# Fitting an antibody to a bacterial ribosomal protein domain

How can a binder cover exposed aromatic rings while also satisfying the lysines, aspartates and asparagines around them? That is the chemical problem at this site on a ribosomal protein eL8/eL30/eS12/Gadd45 domain-containing protein from Mycoplasmatota. All structures and binding effects described here come from computation rather than experiment.

Target sequence: MKNKENILNVLGLSYRARKLVTGYDPVLRVLRANKVDLVFIASDASDRTKDTFSKKCFFYNVPVNYSFNCDELSNSLGKKLVKIVAVCDKGFYSVINKLIEVN

Starting antibody Fv: VH: EVQLQQSGPELEKPGASVKISCMASGYTFTLSLMNWVKQSNGKSLEWIGNILTGSGRIRYNQKFKDKATLTVDKSSSTAYMQLKSLTSEDSAVYYCARYIFDEETDDADVYWGQGTSVTVSS VL: DIVMTQSPATLSVTPGDRVSLSCRASQSILSFLHWYQQKSHESPRLLIKYATESVIPSRFSGSGSGSDFTLSINSVEPEDVGVYYCQNLWETPYTFGSGTKLEIK

Here is the predicted structure of the unmutated complex.
């Protein structure tokens, strides 16, 4: 529980530092450019979205986290209807990944 | 037609290293995810890791991160796996398995090499 | 690590039988599972991708999602003898099951 809130806080910091990309097409673009270290897909995204985007992340060898719903992701970034988030910075990824592994 | 040709059998002593090659043909080499798999006693399959042939992005099974090193050579369309500090537990057949993915259709295929036998004598 | 449990370990059948092979994941993997066939002295071959998608139209079909998966052979032929493996594609390590050996009586 504590680590979930901490992960969301780091996502918020990453977003303000312009190290996050959000949305289906923008994330796919950076994924193809091999600029992504981690993807979050909202747990309540449609089965089609989860299936399709997870297959793409698998091919590009990028890990995916499904632990957060749309509201949690959206609120952490101060946005609405955020279902897909890419972390595009190794420093922020390292911090987030340590929090995920402890949790 | 996609084909994978692996290097031949290896017989080594404990403590040695081997480098197994996997040469690919019949599809654009840089558009694939090359996986490596260990098969022990003709049955047990273990995923070792993979490398995205275009970017060189690698993921390892933590069990093998200090044992195996994955590389690619784009000019020869060849993927490599080096195994170091060999022990008798490393005796197995090693496969490369090429994952090909069509971004537009989400269609995927997997092609396997013929396998490379590694025997570590005691 | 995700554990893939296959059952039975060995299945002895008569040609023409309809058979089912089980694979269970220790956690949900959605549909991120491949099925492979390995005949004696051969490399594995992809049969079913993503739990349900047959590579070629054949007697083989896959079903299930989440944590329980089934490979079905609607009419077994002698050429189907071999070992059948499932593989998790959801998260690393991309683990395999221990296999089901299919034999003809």
């Amino acid at each position: 529980m504590k680590n979930k809130e901490n992960i969301l806080n780091v996502l918020g910091l990453s977003y303000r530092a312009r190290k996050l990309v959000t949305g289906y097409d923008p994330v796919l673009r950076v994924l193809r450019a091999n600029k992504v270290d981690l993807v979050f897909i909202a747990s309540d995204a449609s089965d089609r979205t989860k299936d399709t985007f997870s297959k793409k992340c698998f091919f590009y060898n990028v890990p995916v986290n499904y632990s957060f719903n749309c509201d949690e992701l959206s609120n952490s970034l101060g946005k609405k209807l955020v279902k897909i988030v890419a972390v595009c910075d190794k420093g922020f990824y390292s911090v987030i990944n340590k929090l995920i592994e402890v949790n | 037609e996609v084909q994978l040709q692996q290097s031949g059998p290896e017989l080594e002593k404990p403590g040695a290293s081997v480098k197994i090659s996997c040469m690919a043909s019949g599809y654009t080499f840089t558009l694939s995810l090359m996986n490596w798999v260990k098969q022990s006693n003709g049955k047990s399959l273990e995923w070792i890791g993979n490398i995205l042939t275009g970017s060189g992005r690698i993921r390892y099974n933590q069990k093998f991160k200090d044992k195996a090193t994955l590389t690619v050579d784009k000019s020869s369309s060849t993927a490599y796996m080096q195994l170091k500090s060999l022990t008798s537990e490393d005796s197995a057949v090693y496969y490369c398995a090429r994952y090909i993915f069509d971004e537009e259709t989400d269609d995927a295929d997997v092609y396997w090499g013929q396998g490379t036998s590694v025997t570590v004598s005691s | 690590d995700i554990v893939m449990t296959q059952s039975p370990a060995t299945l002895s059948v008569t040609p023409g039988d309809r058979v089912s092979l089980s694979c269970r994941a220790s956690q949900s993997i959605l549909s991120f599972l491949h099925w492979y066939q390995q005949k004696s002295h051969e490399s594995p071959r992809l049969l079913i991708k993503y739990a349900t998608e047959s590579v070629i139209p054949s007697r083989f079909s896959g079903s299930g999602s989440g944590s329980d998966f089934t490979l079905s052979i609607n009419s077994v032929e002698p050429e189907d003898v071999g070992v059948y493996y499932c593989q998790n594609l959801w998260e690393t390590p991309y683990t395999f099951g221990s296999g089901t050996k299919l034999e003809i009586k």

HC and LC mark the binder's heavy and light chains, each numbered sequentially rather than by an antibody scheme. The parent sequence is the best design at the time of each step.

## Step 1: HC A108->V

Q: Is the HC A108->V variant predicted to retain, exceed or fall short of the binding of the parent sequence?

A: It is predicted to exceed it. Neither alanine nor valine at this CDR-H3 position keeps steady contact with the target, so contacts do not explain the gain. The branched side chain might help support the loop. The replacement is carried forward.

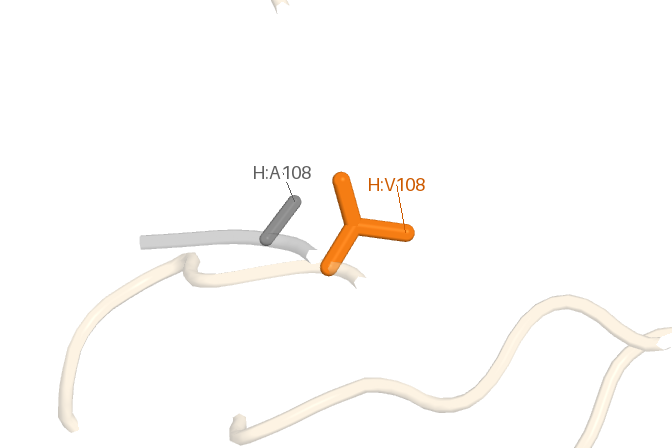
HC A108->V, with the old side chain gray and the new one orange; target residues, blue in these close-ups, are too distant to appear here. Each close-up shows one of several predicted models, with close polar atoms joined by dashes; the text counts only contacts that most of the models share.

## Step 2: LC F32->T

Q: Is the LC F32->T variant expected to bind less or more avidly than the parent sequence?

A: About equally avidly, by prediction. The CDR-L1 phenylalanine lies against target D51, S54 and K55, whereas threonine only grazes S54. Meanwhile, LC S31 gains a hydrogen bond to target D51 and LC W90 reaches target S54, which may offset the loss. The parent sequence stays.

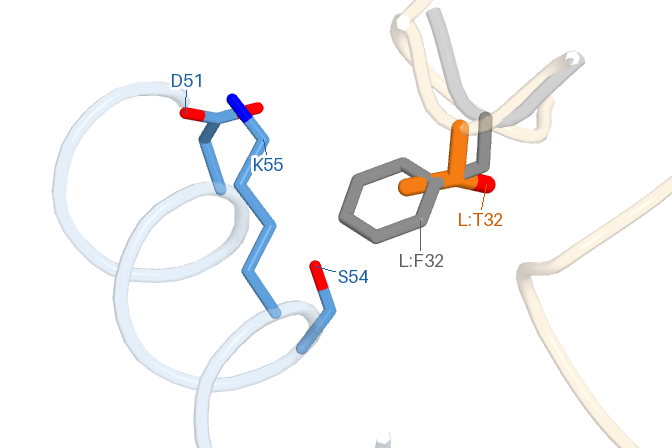
LC F32->T beside target D51, S54 and K55.

## Step 3: HC F101->L

Q: Would the modelled binding be better or worse after HC F101->L?

A: Worse, apparently. Leucine keeps this CDR-H3 residue's contact with target F59 and adds Y60, but HC E103 loses its backbone hydrogen bond to target K56. A shift in the loop may cost more than the added packing supplies. F101 is retained.

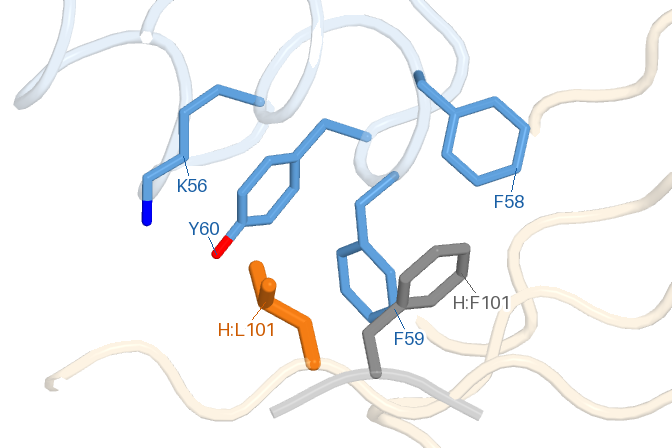
HC F101->L near target K56, F58, F59 and Y60.

## Step 4: LC W90->Q

Q: Is predicted binding diminished in the LC W90->Q variant?

A: No, it is about the same. Glutamine in CDR-L3 rests against target Y66, as tryptophan does. LC L30 also reaches Y66, and HC R57 gains hydrogen bonds to the backbone of target D37 and N61. The large ring seems dispensable, but without a gain the parent sequence stands.

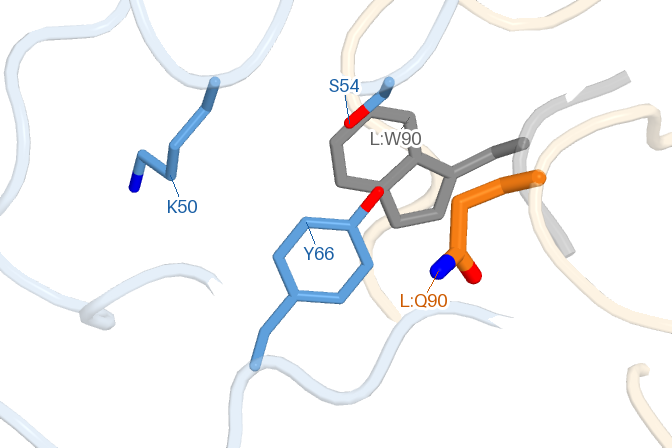
LC W90->Q with target K50, S54 and Y66.

## Step 5: HC Y99->F and LC E91->Q

Q: Should the pair HC Y99->F and LC E91->Q be avoided?

A: No, it boosts predicted binding. Phenylalanine in CDR-H3 keeps the tyrosine's contact with target F58 while shedding the hydroxyl. In CDR-L3, glutamate has no lasting target contact, but neutral glutamine settles against target Y66. HC D106 also gains contact with target K55.

Reducing polarity beside aromatic rings plausibly helps, though neither replacement can be credited alone. Both are carried forward.

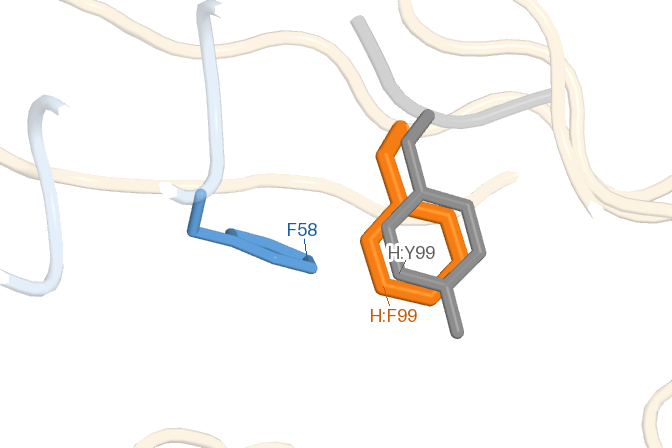
HC Y99->F beside target F58.

## Step 6: HC L33->D

Q: Predict the consequence of HC L33->D for target engagement.

A: Much weaker engagement is predicted. The CDR-H1 leucine touches target F58 and N61, while the aspartate variant cannot be placed reliably on the target, so its contacts are unknown. A likely cause is the cost of stripping water from a carboxylate next to a nonpolar ring. Leucine stays.

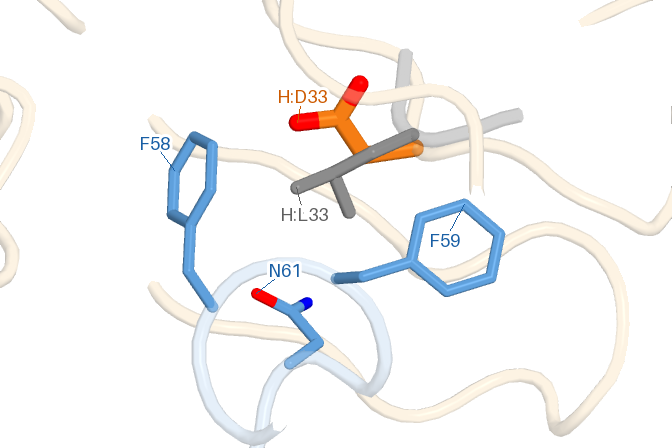
HC L33->D, laid onto the earlier design's pose, with target F58, F59 and N61.

## Step 7: HC L52->Y

Q: Does the HC L52->Y variant retain, exceed or fall short of the parent sequence's computed binding?

A: It roughly retains it. The CDR-H2 leucine contacts target Y60, and the larger tyrosine covers F59 too. HC R57 gains contact with target D37, while HC D106 loses its packing against target K55. These changes may cancel, and the replacement is not kept.

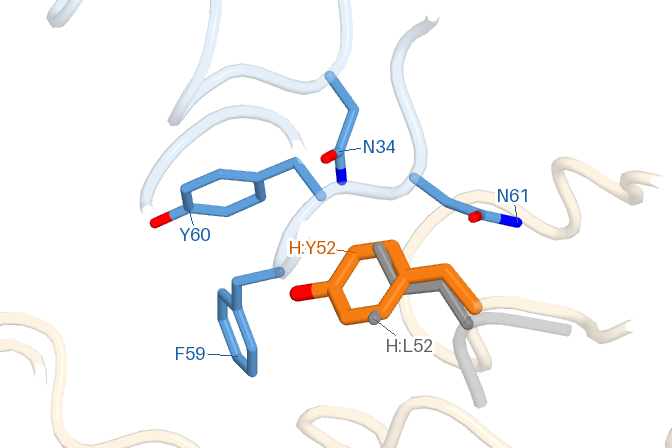
HC L52->Y near target N34, F59, Y60 and N61.

## Step 8: HC G54->A

Q: Would you expect the HC G54->A variant to bind less or more avidly than the parent sequence?

A: The prediction is about equally avidly. Neither residue at this CDR-H2 position holds a contact with the target. Elsewhere, HC F101 trades target K55 for F58, and LC W90 picks up target S54. The added methyl group seems tolerated, but the parent sequence is unchanged.

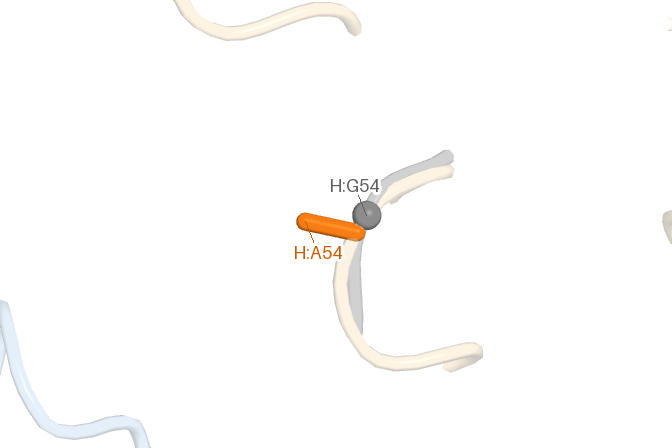
HC G54->A, with no target residue near enough to draw.

## Step 9: HC F99->L and LC L89->R

Q: Is the binder predicted to bind better or worse after HC F99->L and LC L89->R?

A: Worse, according to the model. Both positions, in CDR-H3 and CDR-L3 respectively, touch target F58 before and after. LC Q91 loses target Y66, although HC L52 gains target F59 and HC F101 gains target K56.

Removing an aromatic partner of F58 could be costly, as could bringing a charge into its nonpolar surroundings. The pair does not separate these possibilities, and both replacements are dropped.

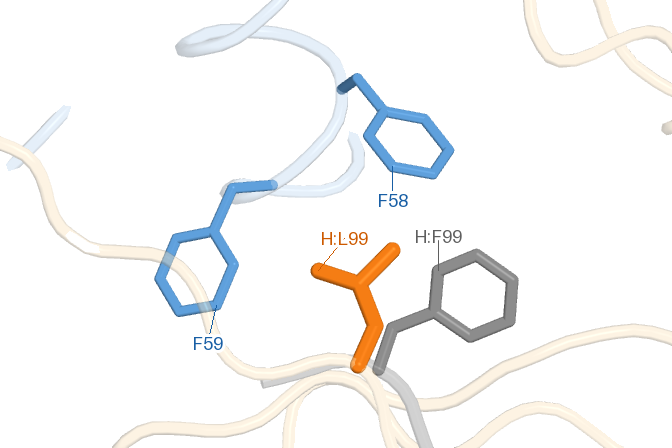
HC F99->L beside target F58 and F59.

## Step 10: HC R59->V

Q: Is computed binding diminished in the HC R59->V variant?

A: Yes, the prediction drops. The CDR-H2 arginine lies along target N61 and P63, whereas valine just brushes N61. With no salt bridge seen for this arginine, its value probably lies in how its long side chain fits the target loop. Arginine stays.

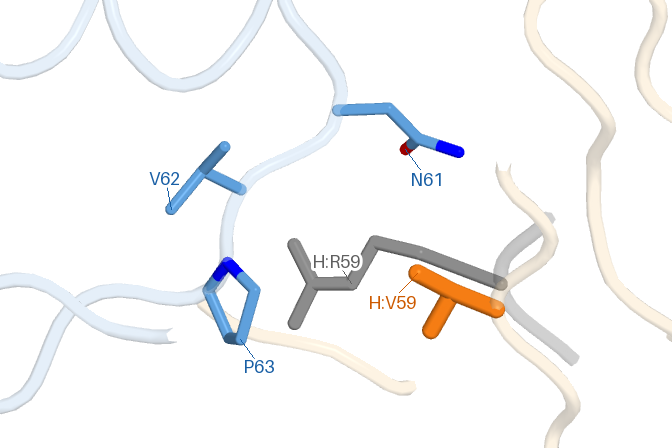
HC R59->V facing target N61, V62 and P63.

## Step 11: LC Y50->Q

Q: Should LC Y50->Q be avoided?

A: Not necessarily; its predicted effect is about neutral. The CDR-L2 tyrosine leans on target K55, which glutamine hardly reaches. Rings can pack well against a lysine's carbon chain, but this contact appears to contribute little. The parent sequence keeps tyrosine.

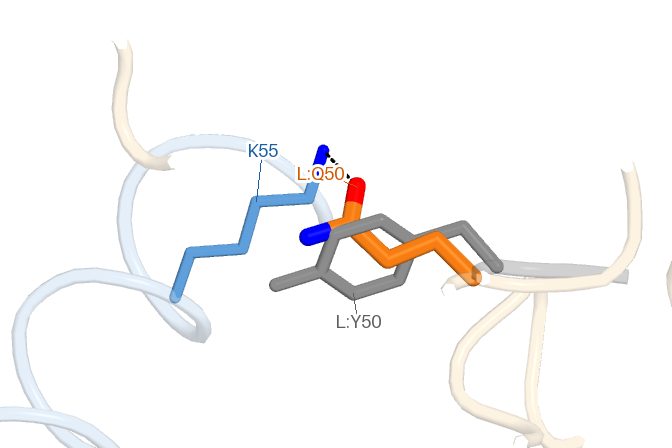
LC Y50->Q beside target K55.

## Step 12: HC R59->S

Q: Predict how HC R59->S affects target engagement.

A: Engagement is expected to be far weaker. Serine exchanges arginine's packing on target N61 and P63 for a hydrogen bond to N61, and HC R57 adds hydrogen bonds to the backbone of target D37 and N61. These bonds apparently cannot make up for the lost fit, perhaps because water already satisfies such polar groups. The replacement is discarded.

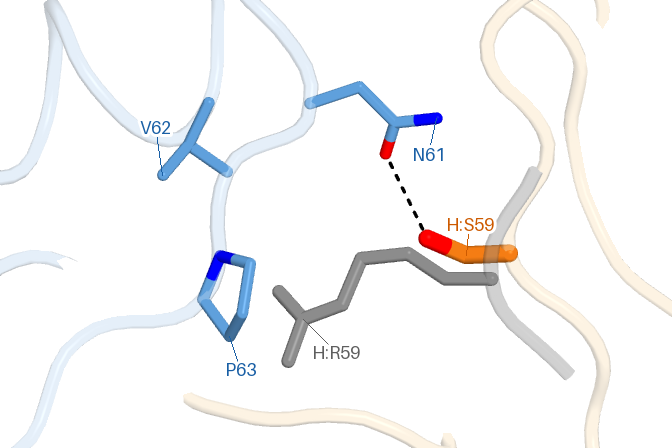
HC R59->S facing target N61, V62 and P63.

## Step 13: HC D106->G

Q: Determine whether the HC D106->G variant retains, exceeds or falls short of the parent sequence's predicted binding.

A: It approximately retains it. The CDR-H3 aspartate contacts target K55 and forms a salt bridge with K56, while glycine scarcely meets K55. Its neighbors may compensate: HC E104 gains a backbone hydrogen bond to target K56, HC E103 reaches target F59, and HC F101 moves from target K55 to F58. The salt bridge seems replaceable, though D106 remains in the parent sequence.

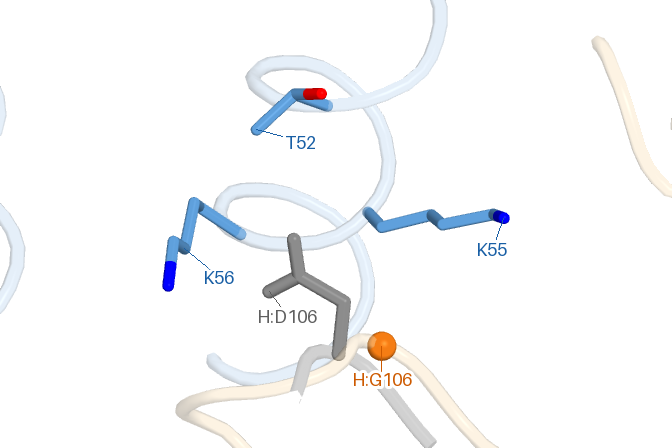
HC D106->G near target T52, K55 and K56.

## Step 14: HC F101->P

Q: Is the HC F101->P variant modelled to bind less or more avidly than the parent sequence?

A: More avidly, in the model. Phenylalanine contacts target K55 and F59, whereas proline sits against F58 and F59. HC L52 gains target N61, and HC E103 gains target F59.

Since leucine fares worse here, simply shrinking the side chain is an unlikely explanation. Proline restricts the backbone and may hold CDR-H3 in a shape that suits these rings. The replacement is carried forward.

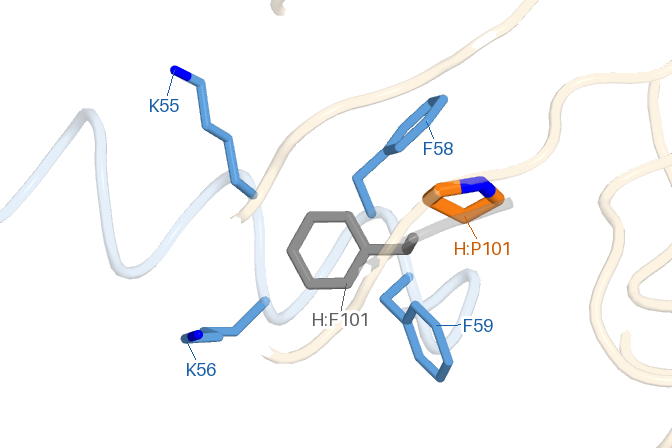
HC F101->P with target K55, K56, F58 and F59.

## Step 15: HC L33->I and HC R59->Y

Q: Would predicted binding be better or worse after HC L33->I and HC R59->Y?

A: Far worse, the model suggests. Isoleucine keeps leucine's contact with target N61 but loses F58. Tyrosine preserves arginine's packing on target N61 and P63 and adds a hydrogen bond to the backbone of target D37. Elsewhere, HC R57 loses its packing on target N61, HC P101 loses target F58, and LC Q91 loses target Y66.

Isoleucine's different branching or tyrosine's rigid bulk could be unsettling the interface. Neither can be blamed alone, and neither is kept.

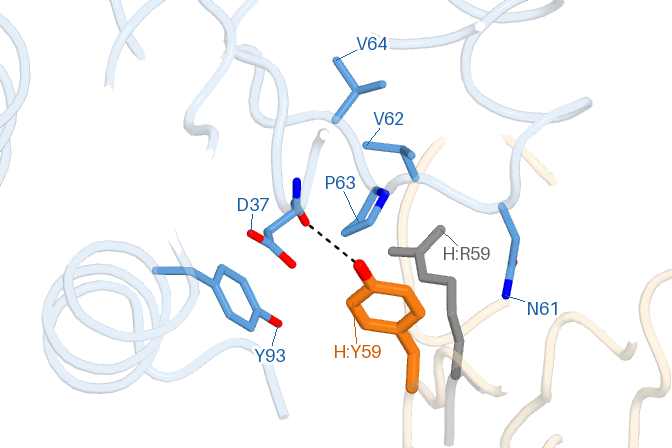
HC R59->Y near target D37, N61, V62 and P63.

## The resulting design

The best design comes from step 14 and carries HC A108->V, HC Y99->F, HC F101->P and LC E91->Q. Its predicted binding is far better than that of the starting antibody, and its interface is modelled with confidence.

Final sequence: VH: EVQLQQSGPELEKPGASVKISCMASGYTFTLSLMNWVKQSNGKSLEWIGNILTGSGRIRYNQKFKDKATLTVDKSSSTAYMQLKSLTSEDSAVYYCARFIPDEETDDVDVYWGQGTSVTVSS VL: DIVMTQSPATLSVTPGDRVSLSCRASQSILSFLHWYQQKSHESPRLLIKYATESVIPSRFSGSGSGSDFTLSINSVEPEDVGVYYCQNLWQTPYTFGSGTKLEIK

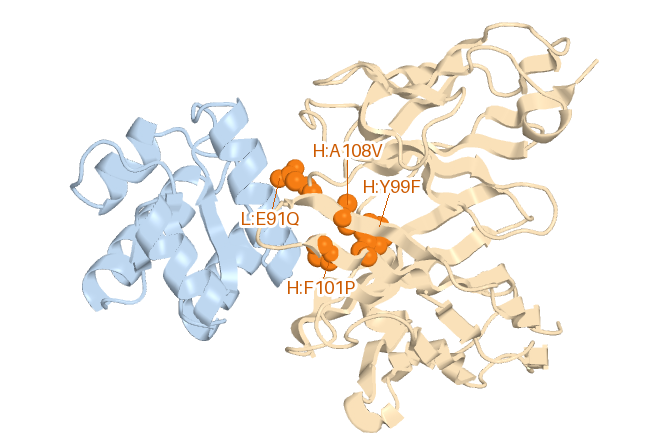
The whole final complex, with the target pale blue, the binder pale orange and the side chains that differ from the start as orange spheres.

## What this target wants from a binder

The predictions favor a close, largely nonpolar enclosure for target F58, formed by HC L33, F99 and P101 with LC L89 and Y94. They prefer proline at HC 101 over phenylalanine or leucine, and valine over alanine at HC 108, away from the target. Neutral LC Q91 beside target Y66 is favored in combination with HC F99.

Along target N61 and P63, the predictions favor the long arginine at HC 59. In the final model, HC N50 hydrogen-bonds to target N61, while HC R57 and E103 form salt bridges with target D37 and R32, respectively. No step tests those side chains directly.

HC 52, 54 and 106 and LC 32, 50 and 90 each accept the replacement tried with little predicted change. The predictions argue against aspartate at HC 33, short side chains at HC 59 and leucine at HC 101, as well as the pairs HC L99 with LC R89 and HC I33 with HC Y59. Overall, they favor preserving the fit around target F58 and N61 over adding hydrogen bonds at its expense.